Designing an antibody against a Xanthomonas AlpA family protein

A surface that mixes charged side chains, aromatic rings and exposed backbone poses a chemical problem: burying a polar group costs it its water, so a binder must replace those hydrogen bonds while also fitting the nonpolar parts. The target here, an AlpA family phage regulatory protein from Xanthomonas (possibly just one domain of it), presents such a surface across helices and loops. All structures and outcomes below are computed, so every effect on binding is a prediction and not a measurement.

Target sequence: MTNNDPRASRLINSEATACLVGVALNTLAALVREGDFPAPIRLGPRATFYDRDAVRAWLDYQRDARGTVRRSPGRRSAA

Starting antibody Fv: VH: EVKLLESGPGLVAPSESLSITCTISGFDLTEYEGSWIRQPPGKGLEWLGVIWLNGPTDFNSLFKSRLSITRDNSKSQVFLEMDSLQTDDTAMYYCAKRRLFRGKTYWGQGTSVTVSS VL: EIVMTQSPKFMSTSIGDRVNITCKATQNNHFRATWYQQKPGQSPQALIFLALNRRTGVPARFTGSGSGTDFTLTINNVKSEDLADYFCLQHDKKQRTFGSGTKLEIK

Numbering runs sequentially along each chain. Antibody residues are marked VH or VL, and unmarked residues belong to the target. The starting design cannot be placed reliably on the target, and serves as the best design so far until a variant outranks it.

What does VH F101Y, in CDR-H3, do to the starting design?

Result: Predicted binding is essentially unchanged, and the mutation is not kept. Tyrosine adds a hydroxyl to the ring, but neither version settles on the target, so there are no contacts to compare.

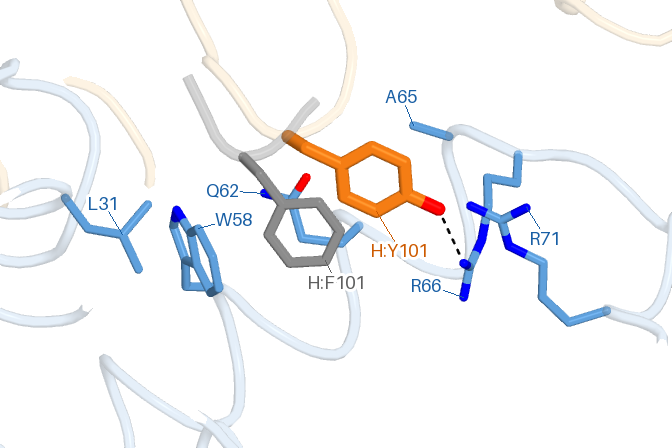
VH F101Y with target Leu31, Trp58 and Gln62, showing the old side chain in gray, the new one in orange and target residues in blue. Only one of the repeated predictions is pictured each time, with dashes for its possible hydrogen bonds; only those that persist from model to model count as bonds in the text.

How does VL H91Q, in CDR-L3, fare?

Result: It ranks lower and is dropped. Glutamine replaces a polar ring with a flexible amide, but placement remains uncertain and contacts cannot explain the decline.

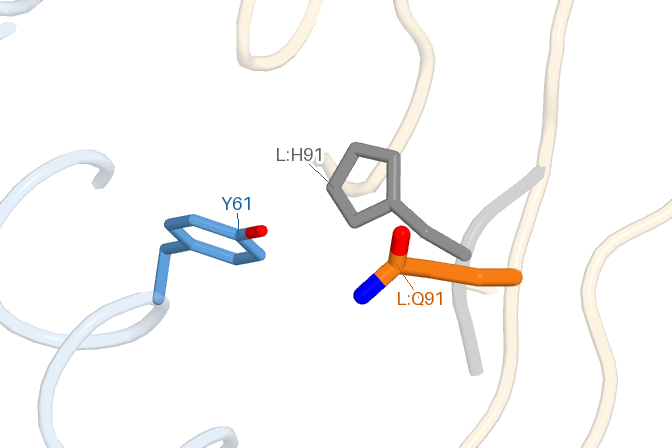
VL H91Q with target Tyr61, the old binder overlaid on the new pose.

What follows from VH L53A, in CDR-H2?

Result: Predicted binding is about the same. Trimming this side chain to a methyl group yields no dependable binding mode, and the starting design stays.

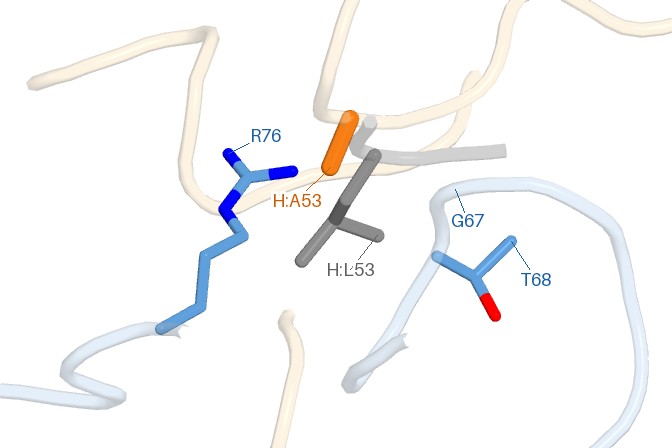
VH L53A with target Gly67, Thr68 and Arg76.

What about its neighbor, with VH W52R?

Result: The variant ranks about level with the start and is not kept. Where the tryptophan had no reliable placement, VH Arg52 hydrogen-bonds to the backbone of Asp64 and lies against Ala65 and Gly67. Plausible contacts alone do not guarantee a higher rank.

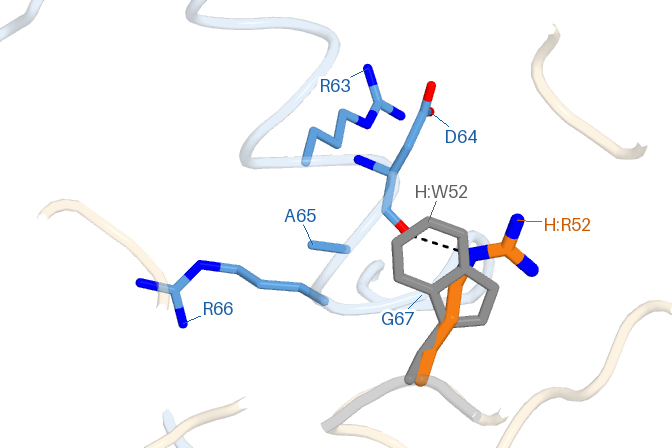
VH W52R with target Asp64, Ala65 and Gly67.

How do VH L53A, VH N54D and VL H91Q behave together?

Result: Predicted binding is little changed, and none is retained. With a smaller, more acidic CDR-H2 and the CDR-L3 substitution, the antibody still finds no settled position.

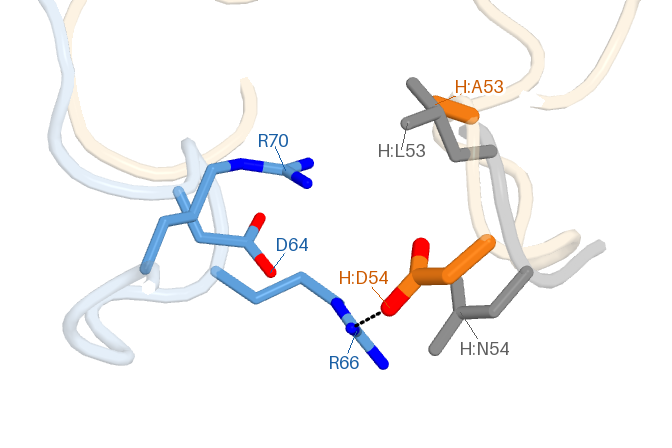
VH N54D and L53A with target Asp64, Arg66 and Arg70, the old binder overlaid on the new pose.

What is the effect of VH G103T, in CDR-H3?

Result: Predicted binding is improved, and this becomes the best design so far. A defined interface appears, in which VH Thr103 hydrogen-bonds to Asp36 through both backbone and side chain and rests against Trp58 and Tyr61. Threonine probably suits this spot because it offers a hydroxyl to the acid and a methyl to the rings. Replacing glycine may also steady the loop.

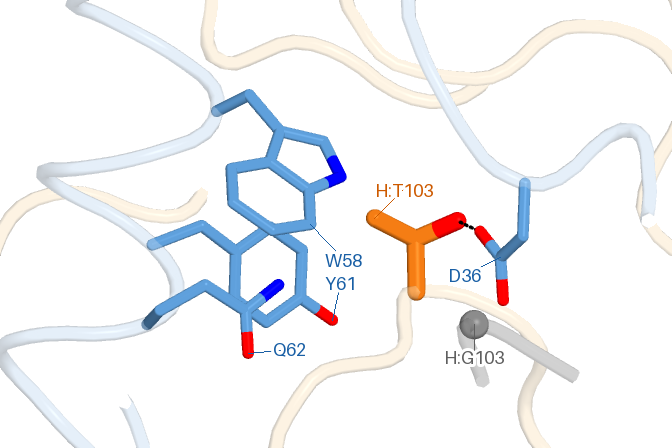
VH G103T with target Asp36, Trp58 and Tyr61, the old binder overlaid on the new pose.

With VH Thr103 in place, what does VL N53V in CDR-L2 do?

Result: Predicted binding is weaker, so the asparagine stays. Both residues contact Pro38, but valine cannot make the asparagine's hydrogen bond to the Ala39 backbone. The pose shifts, and VH Asn54 gains contact with Thr68, including a hydrogen bond to its backbone, apparently without making up the loss.

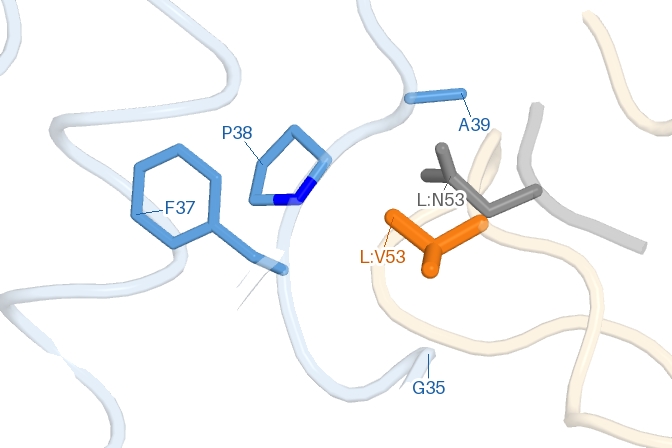
VL N53V with target Pro38 and Ala39.

How does the pair VH R102K, in CDR-H3, and VL H91Q fare?

Result: The modelled interface deteriorates, and both are discarded. Lysine keeps the arginine's salt bridge with Glu34 and contact with Asp36, but the backbone hydrogen bond from this position to Gln62 disappears. VL Gln91 meets Tyr61 as the histidine did. The loop may sit slightly differently, though either mutation could be responsible.

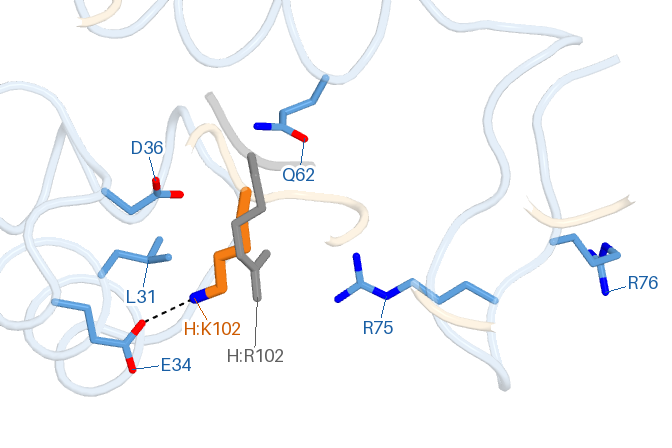
VH R102K with target Glu34, Asp36 and Gln62.

What happens with VH F27W in CDR-H1, plus VH R99S and T103Y in CDR-H3?

Result: Predicted binding is greatly reduced, and the variant is set aside. The antibody loses its defined placement. Of the replaced residues, only VH Thr103 had steady target contacts, so a bulky tyrosine disrupting the fit at Asp36 is a reasonable suspicion. The other mutations could still disturb loop shape.

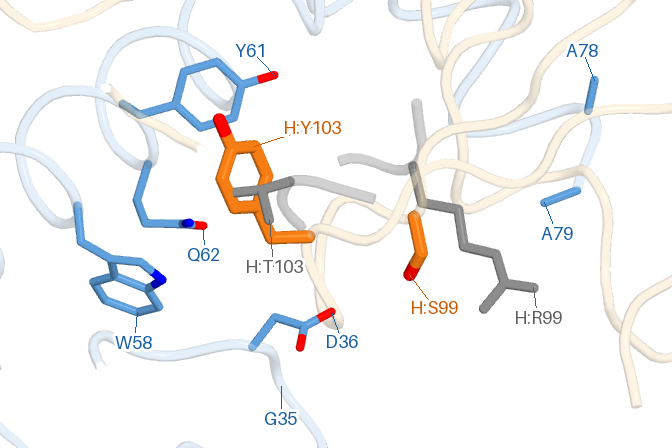
VH T103Y and R99S with target Asp36, Trp58 and Tyr61.

What do VH L100F and F101A in CDR-H3 do alongside VL L50G in CDR-L2?

Result: This combination ranks lower and is not adopted. VH Phe101 had nestled against Val21, Val23, Leu31, Trp58 and Arg70, with a backbone hydrogen bond to Gln62, whereas alanine only grazes Asp36 and Gln62. VL Leu50 had covered Pro38, Ala57, Trp58 and Tyr61, and glycine retains just faint contact. VH position 100 stays peripheral. The pose shifts, and lost nonpolar contact is the likely cost.

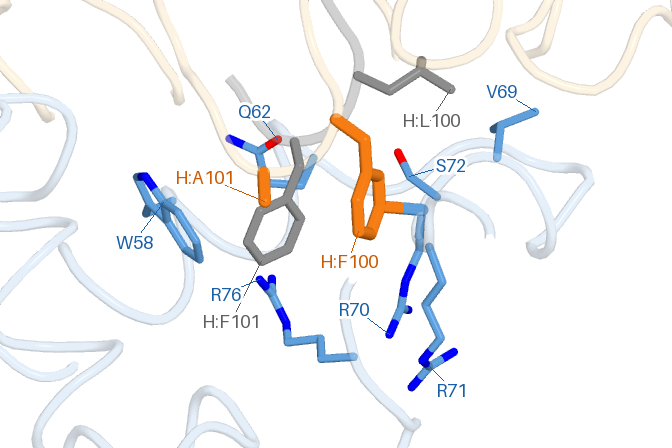
VH F101A and L100F with target Trp58, Gln62, Val69 and Arg70.

How does VH W52R fare when joined by VL R32Q, in CDR-L1, and VL H91E?

Result: Predicted binding is much weaker, and nothing carries forward. VH Trp52 had touched Asp64 and Ala65, and VL Arg32 had sat near the like-charged Arg63. Despite removing that apparent repulsion, the variant has no reliable pose. Putting an acid where VL His91 met Tyr61 may be costly, but the mutations cannot be separated.

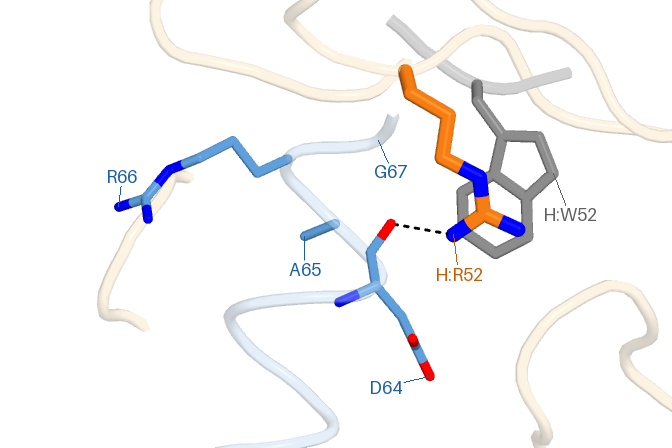
VH W52R with target Asp64, Ala65, Arg66 and Gly67.

What comes of combining VH K104Q in CDR-H3, VL R55N in CDR-L2 and VL H91M?

Result: The variant ranks far lower and is dropped. Its placement becomes uncertain. Previously VL Arg55 formed a salt bridge with Asp36, the VH Lys104 backbone hydrogen-bonded to that same acid, and VL His91 contacted Tyr61. Removing positive charge around Asp36 plausibly hurts, although the methionine may contribute.

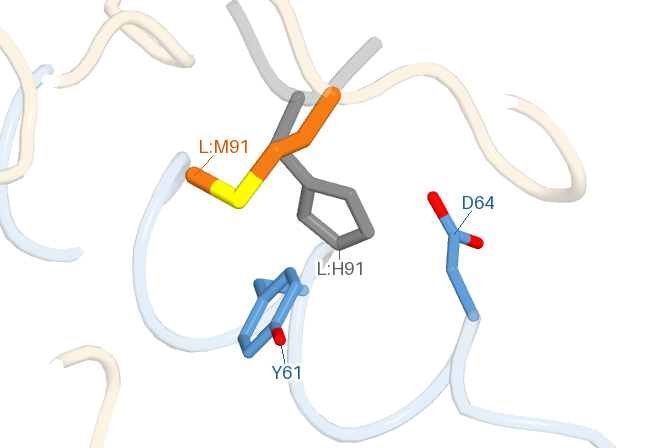
VL H91M with target Tyr61 and Asp64.

What is the effect of VH N54D, in CDR-H2, with VH T105V, in CDR-H3?

Result: The modelled interface improves, and both mutations join the best design so far. VH Asn54 had no steady partner, while the aspartate forms a salt bridge with Arg70. VH Leu100 also gains contact with Arg70, and VH Trp52 leaves Ala65. VH position 105 only brushes Tyr61 before and after. The charge pair is the more visible explanation, though neither mutation is tested alone.

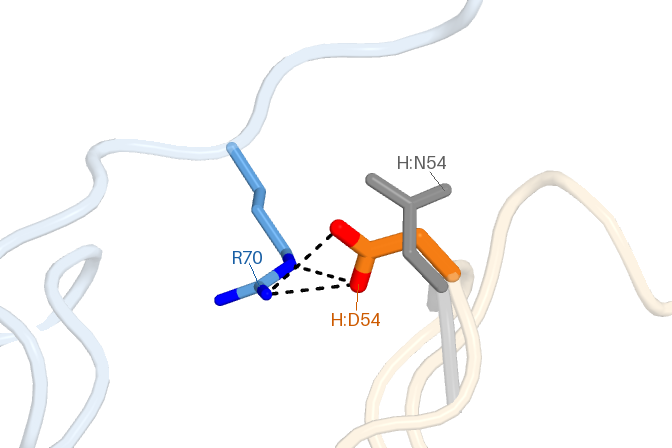
VH N54D with target Arg70, the old binder overlaid on the new pose.

On this background, what do VH W52R, L53A and P56T, all in CDR-H2, do?

Result: Predicted binding is stronger, and all three are carried forward. The pose shifts. VH Trp52 had leaned on Arg63, Asp64 and Arg70, whereas the arginine hydrogen-bonds to the Asp64 backbone and contacts Ala65 and Gly67. VH Leu53 had scarcely reached Pro73, but the alanine pairs backbone to backbone with Ala65 and touches Arg66. VH Thr56 gives up the proline's contact with Arg66.

VH Asp54 trades its Arg70 salt bridge for backbone pairing with Arg66, and VH Asp58 loses its salt bridge to Arg66. A closer main-chain fit seems to outweigh those charge pairs. W52R and L53A each made little difference to the starting design, so their value probably depends on context.

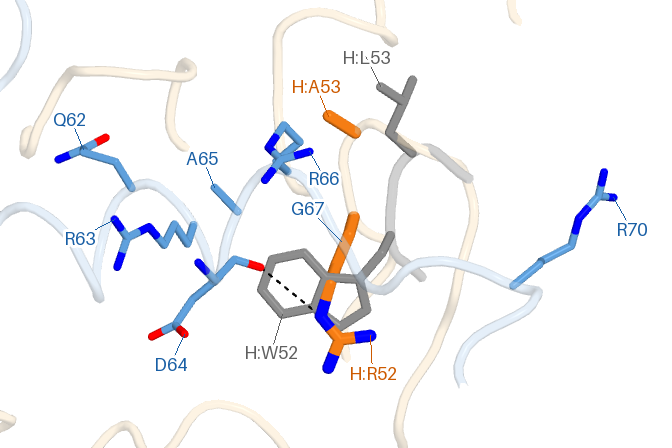
VH W52R and L53A with target Asp64, Ala65, Arg66 and Gly67.

How do VH D54P and F101I fare in the resulting design?

Result: They are predicted to impair binding severely, and are rejected. Proline, which has no backbone NH, still touches Arg66 but loses the aspartate's hydrogen bonds to the Arg66 and Thr68 backbones and its contact with Gly67. Isoleucine keeps the backbone bond to Gln62 but loses the phenylalanine's packing against Trp58 and Gln62. Either loss could matter.

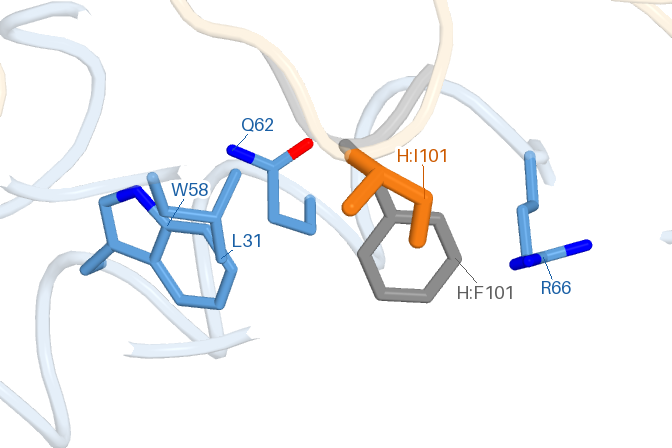
VH F101I with target Leu31, Trp58, Gln62 and Arg66.

What about VH F101L with VL R96H, in CDR-L3?

Result: Predicted binding is about unchanged, and the best design so far stays. Like isoleucine, leucine keeps the Gln62 hydrogen bond and loses the ring's packing. VL position 96 has no lasting target contact either way. This tolerance points to the proline as the previous variant's larger problem, though leucine and isoleucine differ in shape.

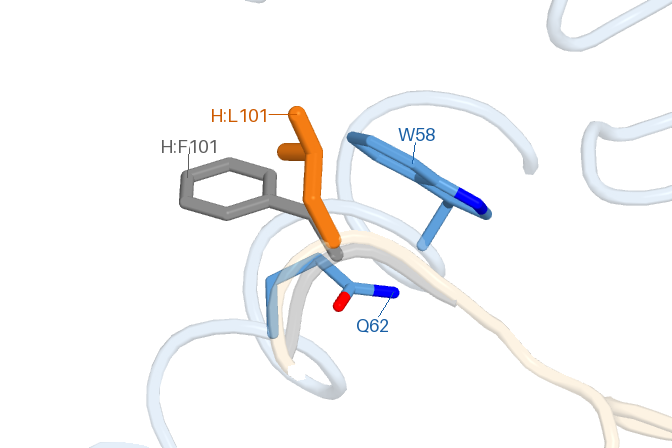
VH F101L with target Trp58 and Gln62.

What follows from VH A53V, L100E and F101Y together?

Result: The modelled interface deteriorates sharply, and none is kept. Valine loses the alanine's backbone pairing with Ala65, and glutamate loses the leucine's contacts with Ala65 and Arg66. Tyrosine holds on to Gln62 but not Trp58. The pose shifts, and VH Asp54 lets go of Arg66 and Gly67. Added bulk and charge may push the loops off this stretch, but no single cause is isolated.

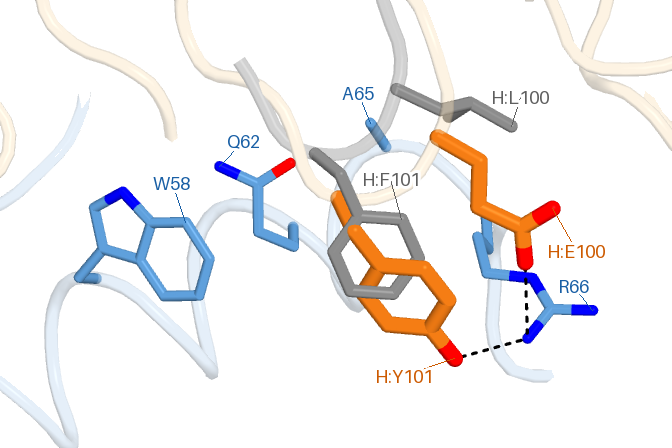
VH F101Y and L100E with target Trp58, Gln62, Ala65 and Arg66.

What does VH E33M, in CDR-H1, do?

Result: Predicted binding is reduced, so the glutamate remains. Both side chains contact Ala65, and the variant even gains a salt bridge from VL Arg32 to Asp60 and a hydrogen bond from VL Thr56 to the Glu34 backbone. The contacts do not explain this outcome.

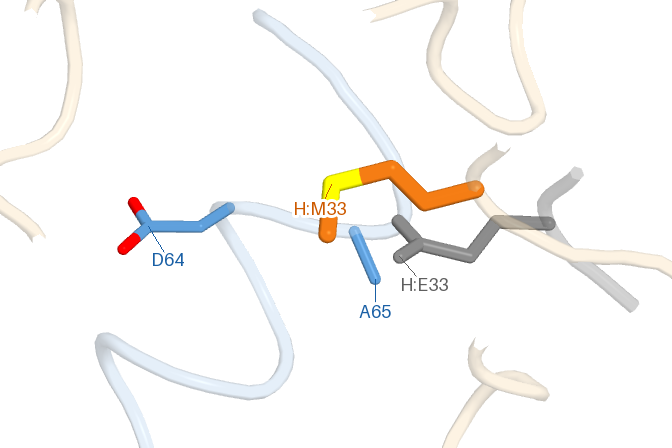
VH E33M with target Asp64 and Ala65.

The best design overall carries VH W52R, L53A, N54D, P56T, G103T and T105V, with VL unchanged. It ranks far above the start, and its predicted interface is moderately confident.

Final design: VH: EVKLLESGPGLVAPSESLSITCTISGFDLTEYEGSWIRQPPGKGLEWLGVIRADGTTDFNSLFKSRLSITRDNSKSQVFLEMDSLQTDDTAMYYCAKRRLFRTKVYWGQGTSVTVSS VL: EIVMTQSPKFMSTSIGDRVNITCKATQNNHFRATWYQQKPGQSPQALIFLALNRRTGVPARFTGSGSGTDFTLTINNVKSEDLADYFCLQHDKKQRTFGSGTKLEIK

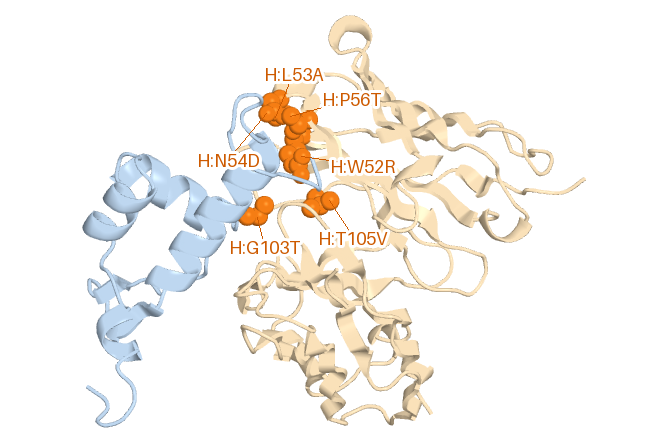
The whole final complex, with the target in pale blue, the binder in pale orange and side chains that differ from the start as orange spheres.

The predictions favor a binder that surrounds Asp36 with hydrogen-bond donors and positive charge, here from VH Arg102, Thr103 and Lys104 and VL Arg55. The small polar threonine at VH 103 is the clearest single gain. Beside it, Trp58 and Tyr61 suit nonpolar or aromatic partners such as VL Leu50, VL His91 and VH Phe101, although leucine appears tolerated at VH 101. VH Arg98 hydrogen-bonds to Tyr61 and Gln62, and VL Asn53 supplies an amide for the Ala39 backbone.

From Asp64 to Thr68, the predictions favor backbone recognition by CDR-H2, with arginine at VH 52, a small residue at VH 53 and aspartate at VH 54, supported by nonpolar VH Leu100. They disfavor valine at VL 53 and methionine at VH 33. On less certain evidence from combined mutations, they also argue against proline at VH 54, extra bulk at VH 53 or 103, an acid at VH 100, replacing VL His91, stripping the side chains that cover Trp58, and removing positive charge near Asp36.